Q: What is the target, and where does the binder sit on it?

A: It is an avidin/streptavidin family protein from Shewanella denitrificans. The binder, a nanobody, sits on a site made mostly of loops, with some strand and helix residues. Every structure and outcome here is a computer prediction, and none is measured.

Q: These are the sequences, each numbered sequentially rather than by an antibody scheme.

Target: MAMAQELTAMSAWVNQDGSTLYINSINAQGELTGSYINRAAGFACQNSPYPVNGWVFGTAISFSTKWLNSVESCNSITSWSGFYINTGGQGKISTLWQLVVNGSSSPSQILKGQDVFSQTSA

Starting nanobody: QVQLVESGGGLVQAGGSLTLSCVASGRTSSIGSMGWFRQAPGKEREFVAAIRLSNGKLNYADSVKGRFTISRDDAKNTVYLQMNSLKPEETAVYYCAALLPVYSDWTPENVEYWGQGTQVTVSS

Structure prediction before any mutation:
Amino acid sequence: MAMAQELTAMSAWVNQDGSTLYINSINAQGELTGSYINRAAGFACQNSPYPVNGWVFGTAISFSTKWLNSVESCNSITSWSGFYINTGGQGKISTLWQLVVNGSSSPSQILKGQDVFSQTSA
Amino acid sequence: QVQLVESGGGLVQAGGSLTLSCVASGRTSSIGSMGWFRQAPGKEREFVAAIRLSNGKLNYADSVKGRFTISRDDAKNTVYLQMNSLKPEETAVYYCAALLPVYSDWTPENVEYWGQGTQVTVSS
């Protein structure tokens, strides 16, 4: 609680699949911008950056990407909701995510999972 | 919902050629890749070939490389499988298949939409 550690701009985070979240800016209102590089095996839209927008409120964080860039479209949106914690001196962002493909017509078609991000050096 | 309809199956002599077609209809915006599996009697479905619609990337099973070509006509929501130098062991039901855009691995578990299949019989 009294930790001075907060989510900061210009930071990089790697999850359990090797995917990277780059947080580029967090403004005074908590609006987050950044990019995401997917490296999860079995999924498409890998190895190139996708734009990220979201929010930070203290240790709470949410962010989303639309899977469209100049390299590849996966015609879908992923949203992550989670929180920052420090565990054993290691900053982590623990999240649940949901992914919706364009054309979905039932909540049962929403994909979901968990991602845990650890801060990496710049 | 998406429907996949195959055509072009039939009887062909060994060494011959055949072209299969698969037309997608419905909510085709949900299709990321289209391709083909085949199933011989008593065997599991086997991946044959696929094309990623967003970038045209091709994927072939090793057993068909150099003999089979997959192509597409985006205006018609159709993919084609040109099969040349056919062998008797390629006798099978050929299934059109489609993945959601988020998947890249061609396993039966990742297939979201299947066609009904078309019989290909290769005789000597």
């Amino acid at each position: 609680m009294a930790m001075a550690q907060e989510l900061t701009a210009m930071s990089a985070w790697v999850n359990q699949d090797g995917s990277t979240l780059y947080i580029n800016s967090i403004n005074a209102q908590g609006e987050l911008t950044g990019s995401y590089i997917n490296r999860a095996a079995g999924f498409a839209c890998q190895n190139s950056p996708y734009p990220v927008n979201g929010w930070v409120f203290g240790t709470a964080i949410s962010f989303s990407t639309k899977w469209l860039n100049s390299v590849e479209s996966c015609n879908s949106i992923t949203s992550w909701s989670g929180f920052y914690i420090n565990t054993g001196g290691q900053g982590k962002i623990s999240t649940l995510w949901q992914l919706v493909v364009n054309g979905s017509s039932s909540p049962s078609q929403i994909l979901k999972g968990q991602d845990v991000f650890s801060q990496t050096s710049a | 919902q998406v429907q996949l309809v195959e055509s072009g199956g039939g009887l062909v002599q060994a060494g011959g050629s055949l072209t299969l077609s698969c037309v997608a209809s419905g909510r085709t915006s949900s299709i990321g890749s289209m391709g083909w599996f085949r199933q011989a009697p008593g065997k599991e479905r086997e991946f044959v070939a696929a094309i990623r619609l967003s970038n045209g990337k091709l994927n072939y099973a090793d057993s068909v490389k150099g003999r089979f070509t997959i192509s597409r006509d985006d205006a018609k929501n159709t993919v084609y499988l040109q099969m040349n130098s056919l062998k008797p062991e390629e006798t099978a039901v050929y299934y059109c298949a489609a993945l959601l855009p988020v998947y890249s691995d061609w396993t039966p578990e990742n297939v979201e939409y299947w066609g009904q299949g078309t019989q290909v019989t290769v005789s000597s």

Each round changes the running best, initially this nanobody, and is compared with it. Would you expect Y103Q+D105P to help it engage the target?

A: No, it is predicted to hinder engagement severely. In the binder's CDR3 loop, Tyr103 rests against target Phe43 and Asp105 against target Gly42. The variant has no reliable placement on the target. Losing an aromatic ring or constraining the backbone with proline could each be responsible.

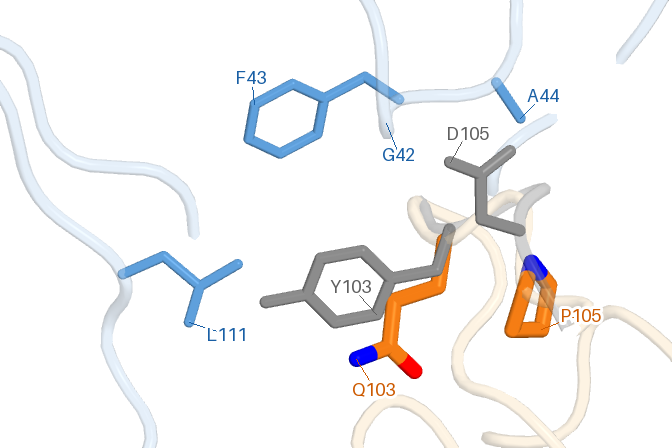
Y103Q+D105P near target Gly42 and Phe43, with old side chains gray, new ones orange and target residues blue. Here and below, any dashes link polar atoms that lie close in one sampled model; the text follows the consensus of the predictions, so the two can differ.

Q: Would S104Y tighten or loosen the grip?

A: Loosen it, by prediction. Binder Ser104, in CDR3, shares a backbone hydrogen bond with target Gly42, while its hydroxyl bonds to the backbone of target Gly42 and Phe43. Tyrosine keeps the backbone pairing and a contact with target Ala44 but loses the side-chain bonds, probably because its hydroxyl lies too far out.

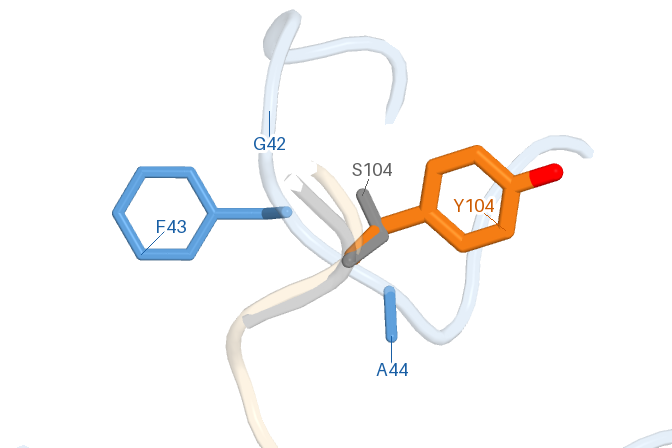
S104Y beside target Gly42, Phe43 and Ala44.

Q: Does S30Y+P101I undermine what the running best already does well?

A: Yes, predicted binding falls sharply. Binder Ser30, in CDR1, only grazes target Val101 and Asn102, whereas Pro101, in CDR3, nestles against target Cys74, Asn75 and Val101. With both enlarged, no convincing complex forms. Crowding is plausible, but it cannot be pinned on either change.

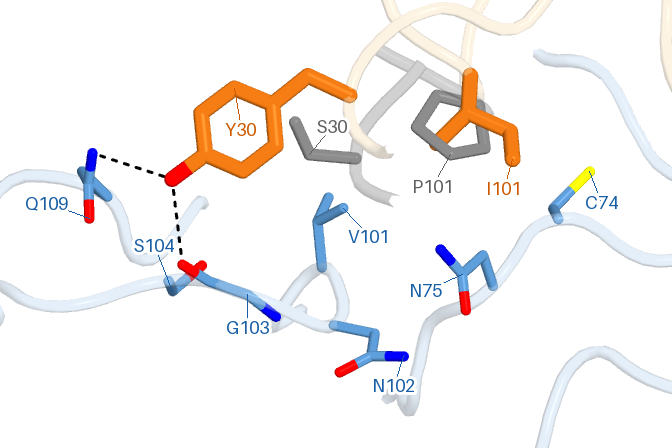
S30Y+P101I near target Cys74, Asn75, Val101 and Asn102.

Q: Is binding enhanced by R52L+V102Y+P108V?

A: No, it is predicted to be greatly diminished, with no dependable binding arrangement. Binder Arg52, in CDR2, forms a salt bridge with target Glu72 and a hydrogen bond to the backbone of target Ser73, and leucine's side chain can do neither. In CDR3, Val102 lies against target Phe43 and Leu99, while Pro108 has no consistent contact. The effects cannot be separated.

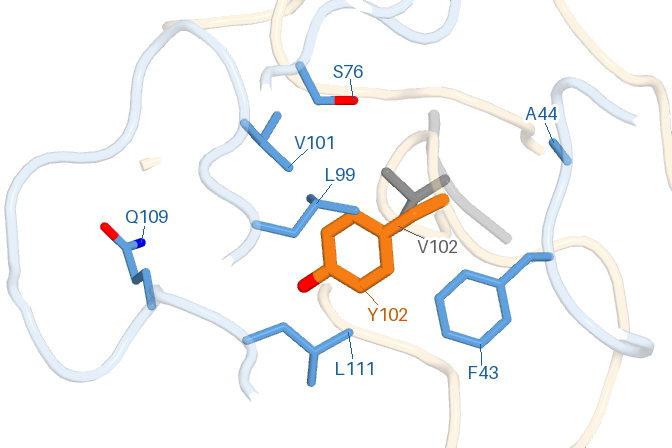
V102Y among target Phe43, Ala44, Leu99 and Leu111.

Q: Suppose I say R52P+S104L would impair recognition. True?

A: True, modelled recognition is badly impaired, and the nanobody's position becomes uncertain. Neither proline nor leucine can supply the polar side-chain bonds that binder Arg52 and Ser104 make to separate target loops, which may explain it.

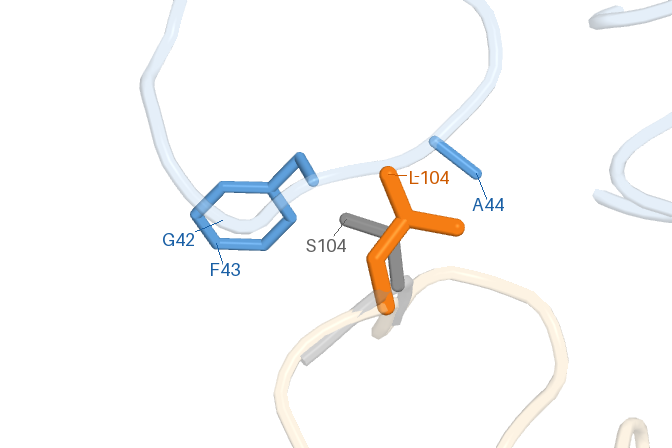
S104L beside target Gly42, Phe43 and Ala44.

Q: Would you expect S30Q to help engagement?

A: Yes, it is predicted to help. Where serine only brushes the surface, binder Gln30 hydrogen-bonds to the backbone of target Asn102 and lies against target Gly103. Neighbouring binder Ser29 also gains a bond to that Asn102 backbone. The longer polar side chain seems to span a gap that serine cannot. S30Q joins the running best.

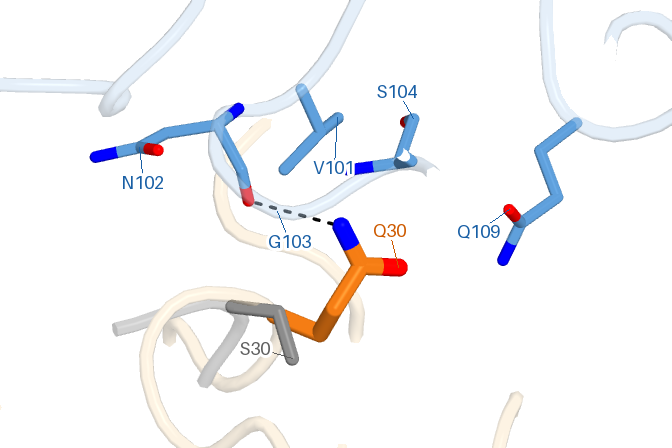
S30Q near target Val101, Asn102 and Gly103.

Q: Would Q30G then tighten or loosen the grip?

A: The modelled grip loosens. Glycine has no side chain, so the bond to target Asn102 and the packing against target Gly103 vanish, leaving only glancing contact. This supports the idea that reach matters here, and binder Gln30 stays.

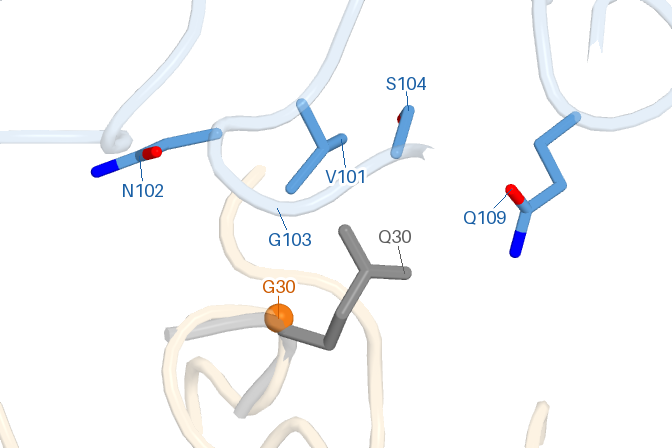
Q30G near target Val101, Asn102 and Gly103.

Q: Does Q30S+R52Y+P101V undermine the running best?

A: Yes, heavily, in the prediction, and no trustworthy placement emerges. It undoes the binder's helpful glutamine, removes the charge facing target Glu72 and replaces the proline beside target Cys74 with a branched residue. Any of these could contribute.

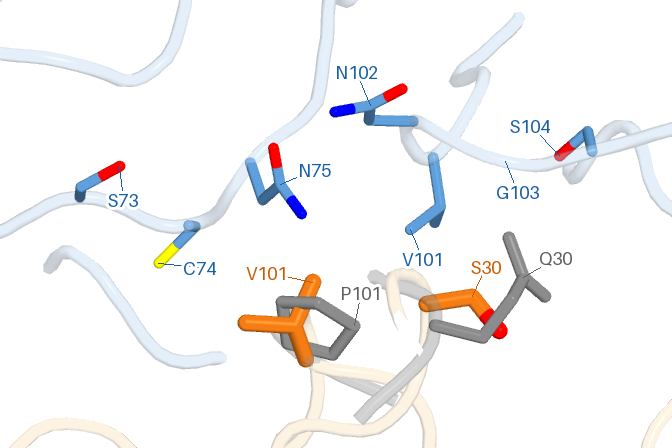
Q30S+P101V near target Cys74, Asn75, Val101 and Asn102.

Q: Is binding enhanced by P101S+V102D+S104R?

A: No, computed binding is much diminished. The variant finds no settled position, so any reason is inference. Aspartate brings a charge to where binder Val102 meets the oily target Phe43 and Leu99, and arginine seems too long to copy binder Ser104's close bonds. Losing proline may also slacken CDR3.

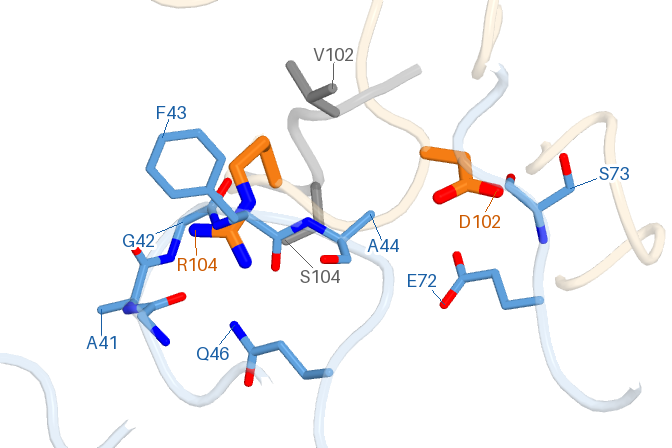
V102D+S104R laid onto the earlier design's pose, near target Gly42, Phe43 and Ala44.

Q: R52I alone would impair recognition. True or not?

A: True, predicted recognition is severely impaired, with no credible docking. This round isolates binder Arg52. Isoleucine can neither pair with target Glu72 nor offer a side-chain bond to the backbone of target Ser73, suggesting that these polar links anchor the nanobody.

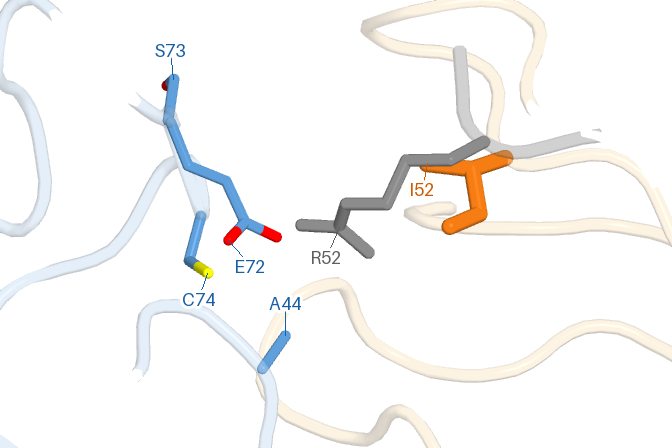
R52I beside target Glu72, Ser73 and Cys74.

Q: Would you expect S54Q+V102N+S104Y to help?

A: No, it is expected to hinder engagement. Binder Gln54, in CDR2, makes fuller contact with target Glu72 and Ser73 than serine does. However, binder Asn102 loses valine's contact with target Phe43, and although Tyr104 touches that ring, it lacks serine's side-chain bonds. Binder Gln30 also shifts its hydrogen bond from target Asn102 to target Ser104. S104Y is unfavorable alone, so the other changes are hard to judge.

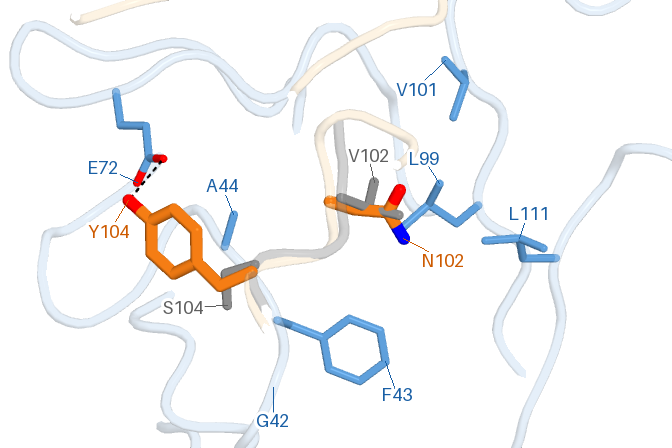
V102N+S104Y near target Gly42, Phe43, Ala44 and Leu99.

Q: Would R27Q tighten or loosen the grip?

A: Likely neither, as predicted binding is about the same. Binder Arg27, in CDR1, skims target Gly103 and Ser105, and glutamine adds a hydrogen bond to the Gly103 backbone. A bond at the rim may merely replace one to water. The running best keeps Arg27.

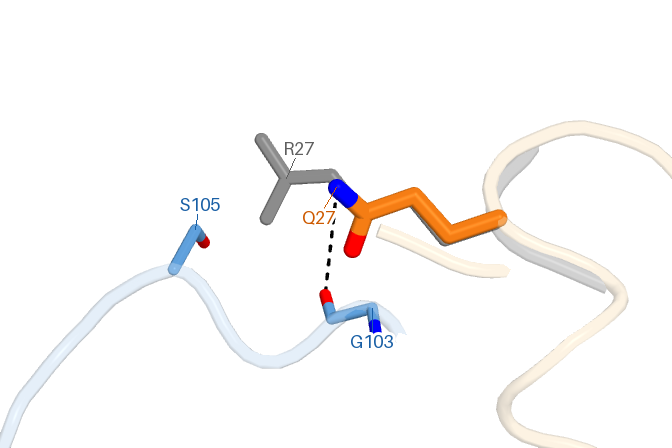
R27Q beside target Gly103 and Ser105.

Q: Does S29K+S104T undermine what the running best does well?

A: Yes, it weakens predicted binding. Binder Lys29 keeps its backbone bond to target Asn75 but loses serine's bond to target Asn102. Binder Thr104 still bonds to target Gly42 but no longer to Phe43, perhaps because its extra methyl turns the hydroxyl. Elsewhere in the binder, Arg52 loses its bond to target Ser73, Gln30 switches its bond to target Gly103, and Arg27 gains contact with target Ser105. Neither change can be blamed alone.

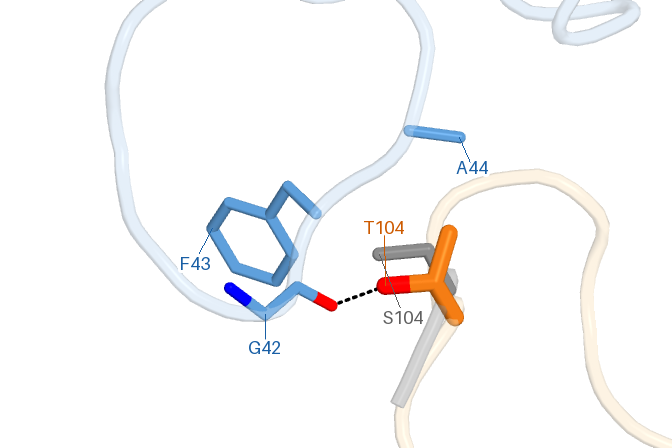
S104T beside target Gly42, Phe43 and Ala44.

Q: Is binding enhanced by S29I+V102F+Y103W?

A: Yes, modelled binding is enhanced. Binder Phe102 keeps valine's backbone bond with target Ala44 and its packing against target Phe43 and Leu99, and extends to target Val101 and Leu111. Binder Trp103 covers target Gly42 as well as Phe43. In CDR1, Ile29 trades a hydrogen bond to target Asn102 for packing, Gln30 moves its bond to target Gly103, and Arg27 meets target Ser105.

Larger rings plausibly cover the hydrophobic patch better, though no change is isolated. All three enter the running best.

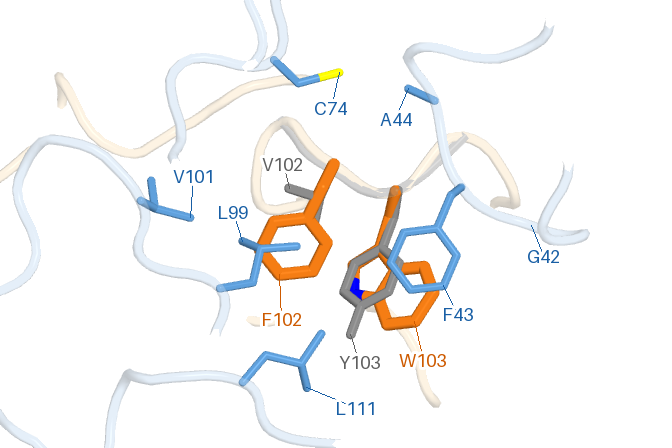
V102F+Y103W among target Gly42, Phe43, Leu99, Val101 and Leu111.

Q: Is it true that L100T+P101H would impair recognition?

A: True, predicted recognition suffers greatly, and the complex is no longer well defined. Binder Leu100 and Pro101 both lean on target Val101. Threonine offers less hydrophobic surface than leucine, and histidine may be too bulky beside target Cys74 and Asn75.

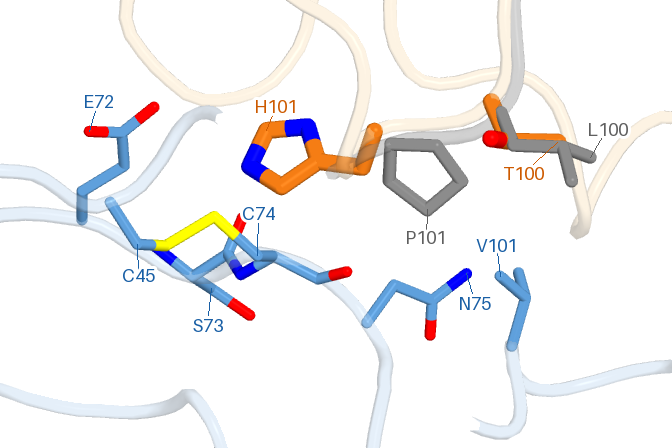
L100T+P101H near target Cys74, Asn75 and Val101.

Q: Would you expect I29N+R52Q+P101I to help engagement?

A: No, it is predicted to hinder it severely, leaving no clear binding position. Binder Ile29, which touches target Asn102, turns polar, and Pro101 gives way to a bulkier residue. Glutamine can hydrogen-bond but cannot replace the salt bridge to target Glu72. Given R52I, losing arginine may be enough to explain this.

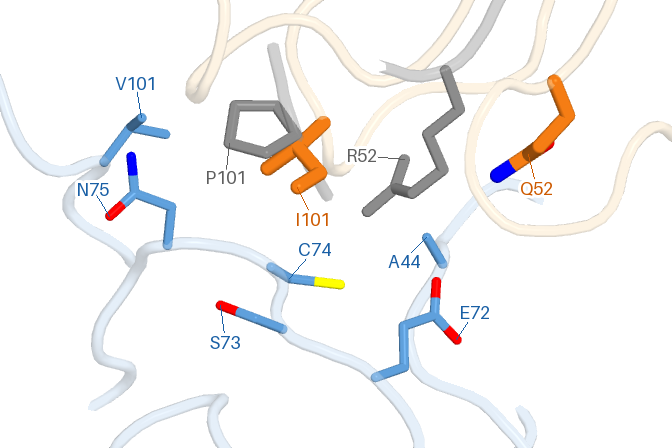
R52Q+P101I near target Glu72, Ser73, Cys74 and Asn75.

Q: Would L100F+P101A tighten or loosen the grip?

A: Tighten it, by prediction. Binder Phe100 keeps leucine's contact with target Val101 and adds target Gln109. Binder Ala101 touches only target Cys74, giving up proline's contacts with target Asn75 and Val101. Meanwhile binder Trp103 gains target Leu111, and binder Phe102 loses target Val101. The small alanine may let the surrounding rings settle, or phenylalanine may outweigh a cost of losing proline. Both changes are carried forward.

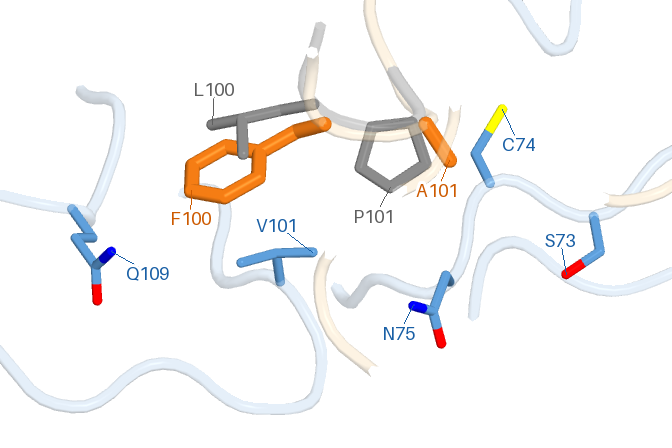
L100F+P101A near target Cys74, Asn75, Val101 and Gln109.

Q: Which design is best overall?

A: The one carrying S29I+S30Q+L100F+P101A+V102F+Y103W. It is predicted to bind far better than the start, with a confidently modelled interface.

Its sequence is: QVQLVESGGGLVQAGGSLTLSCVASGRTIQIGSMGWFRQAPGKEREFVAAIRLSNGKLNYADSVKGRFTISRDDAKNTVYLQMNSLKPEETAVYYCAALFAFWSDWTPENVEYWGQGTQVTVSS

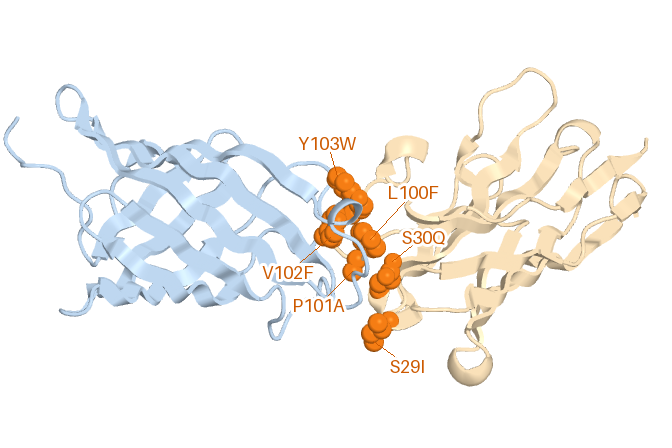
The whole final complex, with the target pale blue, the binder pale orange and side chains that differ from the start as orange spheres.

Q: So what does this target want from a binder?

A: The predictions favor precise polar anchors around a hydrophobic centre. Binder position 52 suits arginine, whose long, positive side chain reaches target Glu72 and the Ser73 backbone. Position 104 suits serine, whose short hydroxyl meets the backbone of target Gly42 and Phe43, with binder Asp105 also holding Gly42. Position 30 benefits from glutamine's reach, finally bonding to target Gly103 and Gln109.

In the centre, they favor aromatic binder residues at 100, 102 and 103, covering target Phe43, Leu99, Val101 and Leu111, with compact alanine or proline at binder 101 against target Cys74. Those preferences come from combined changes, so each is less certain.

They disfavor replacing binder Arg52, enlarging Ser104 or shortening Gln30. More tentatively, avoid bulk at binder 101 and small polar or charged residues at 102. An added contact alone does not ensure better predicted binding, especially when an anchor is lost along with it.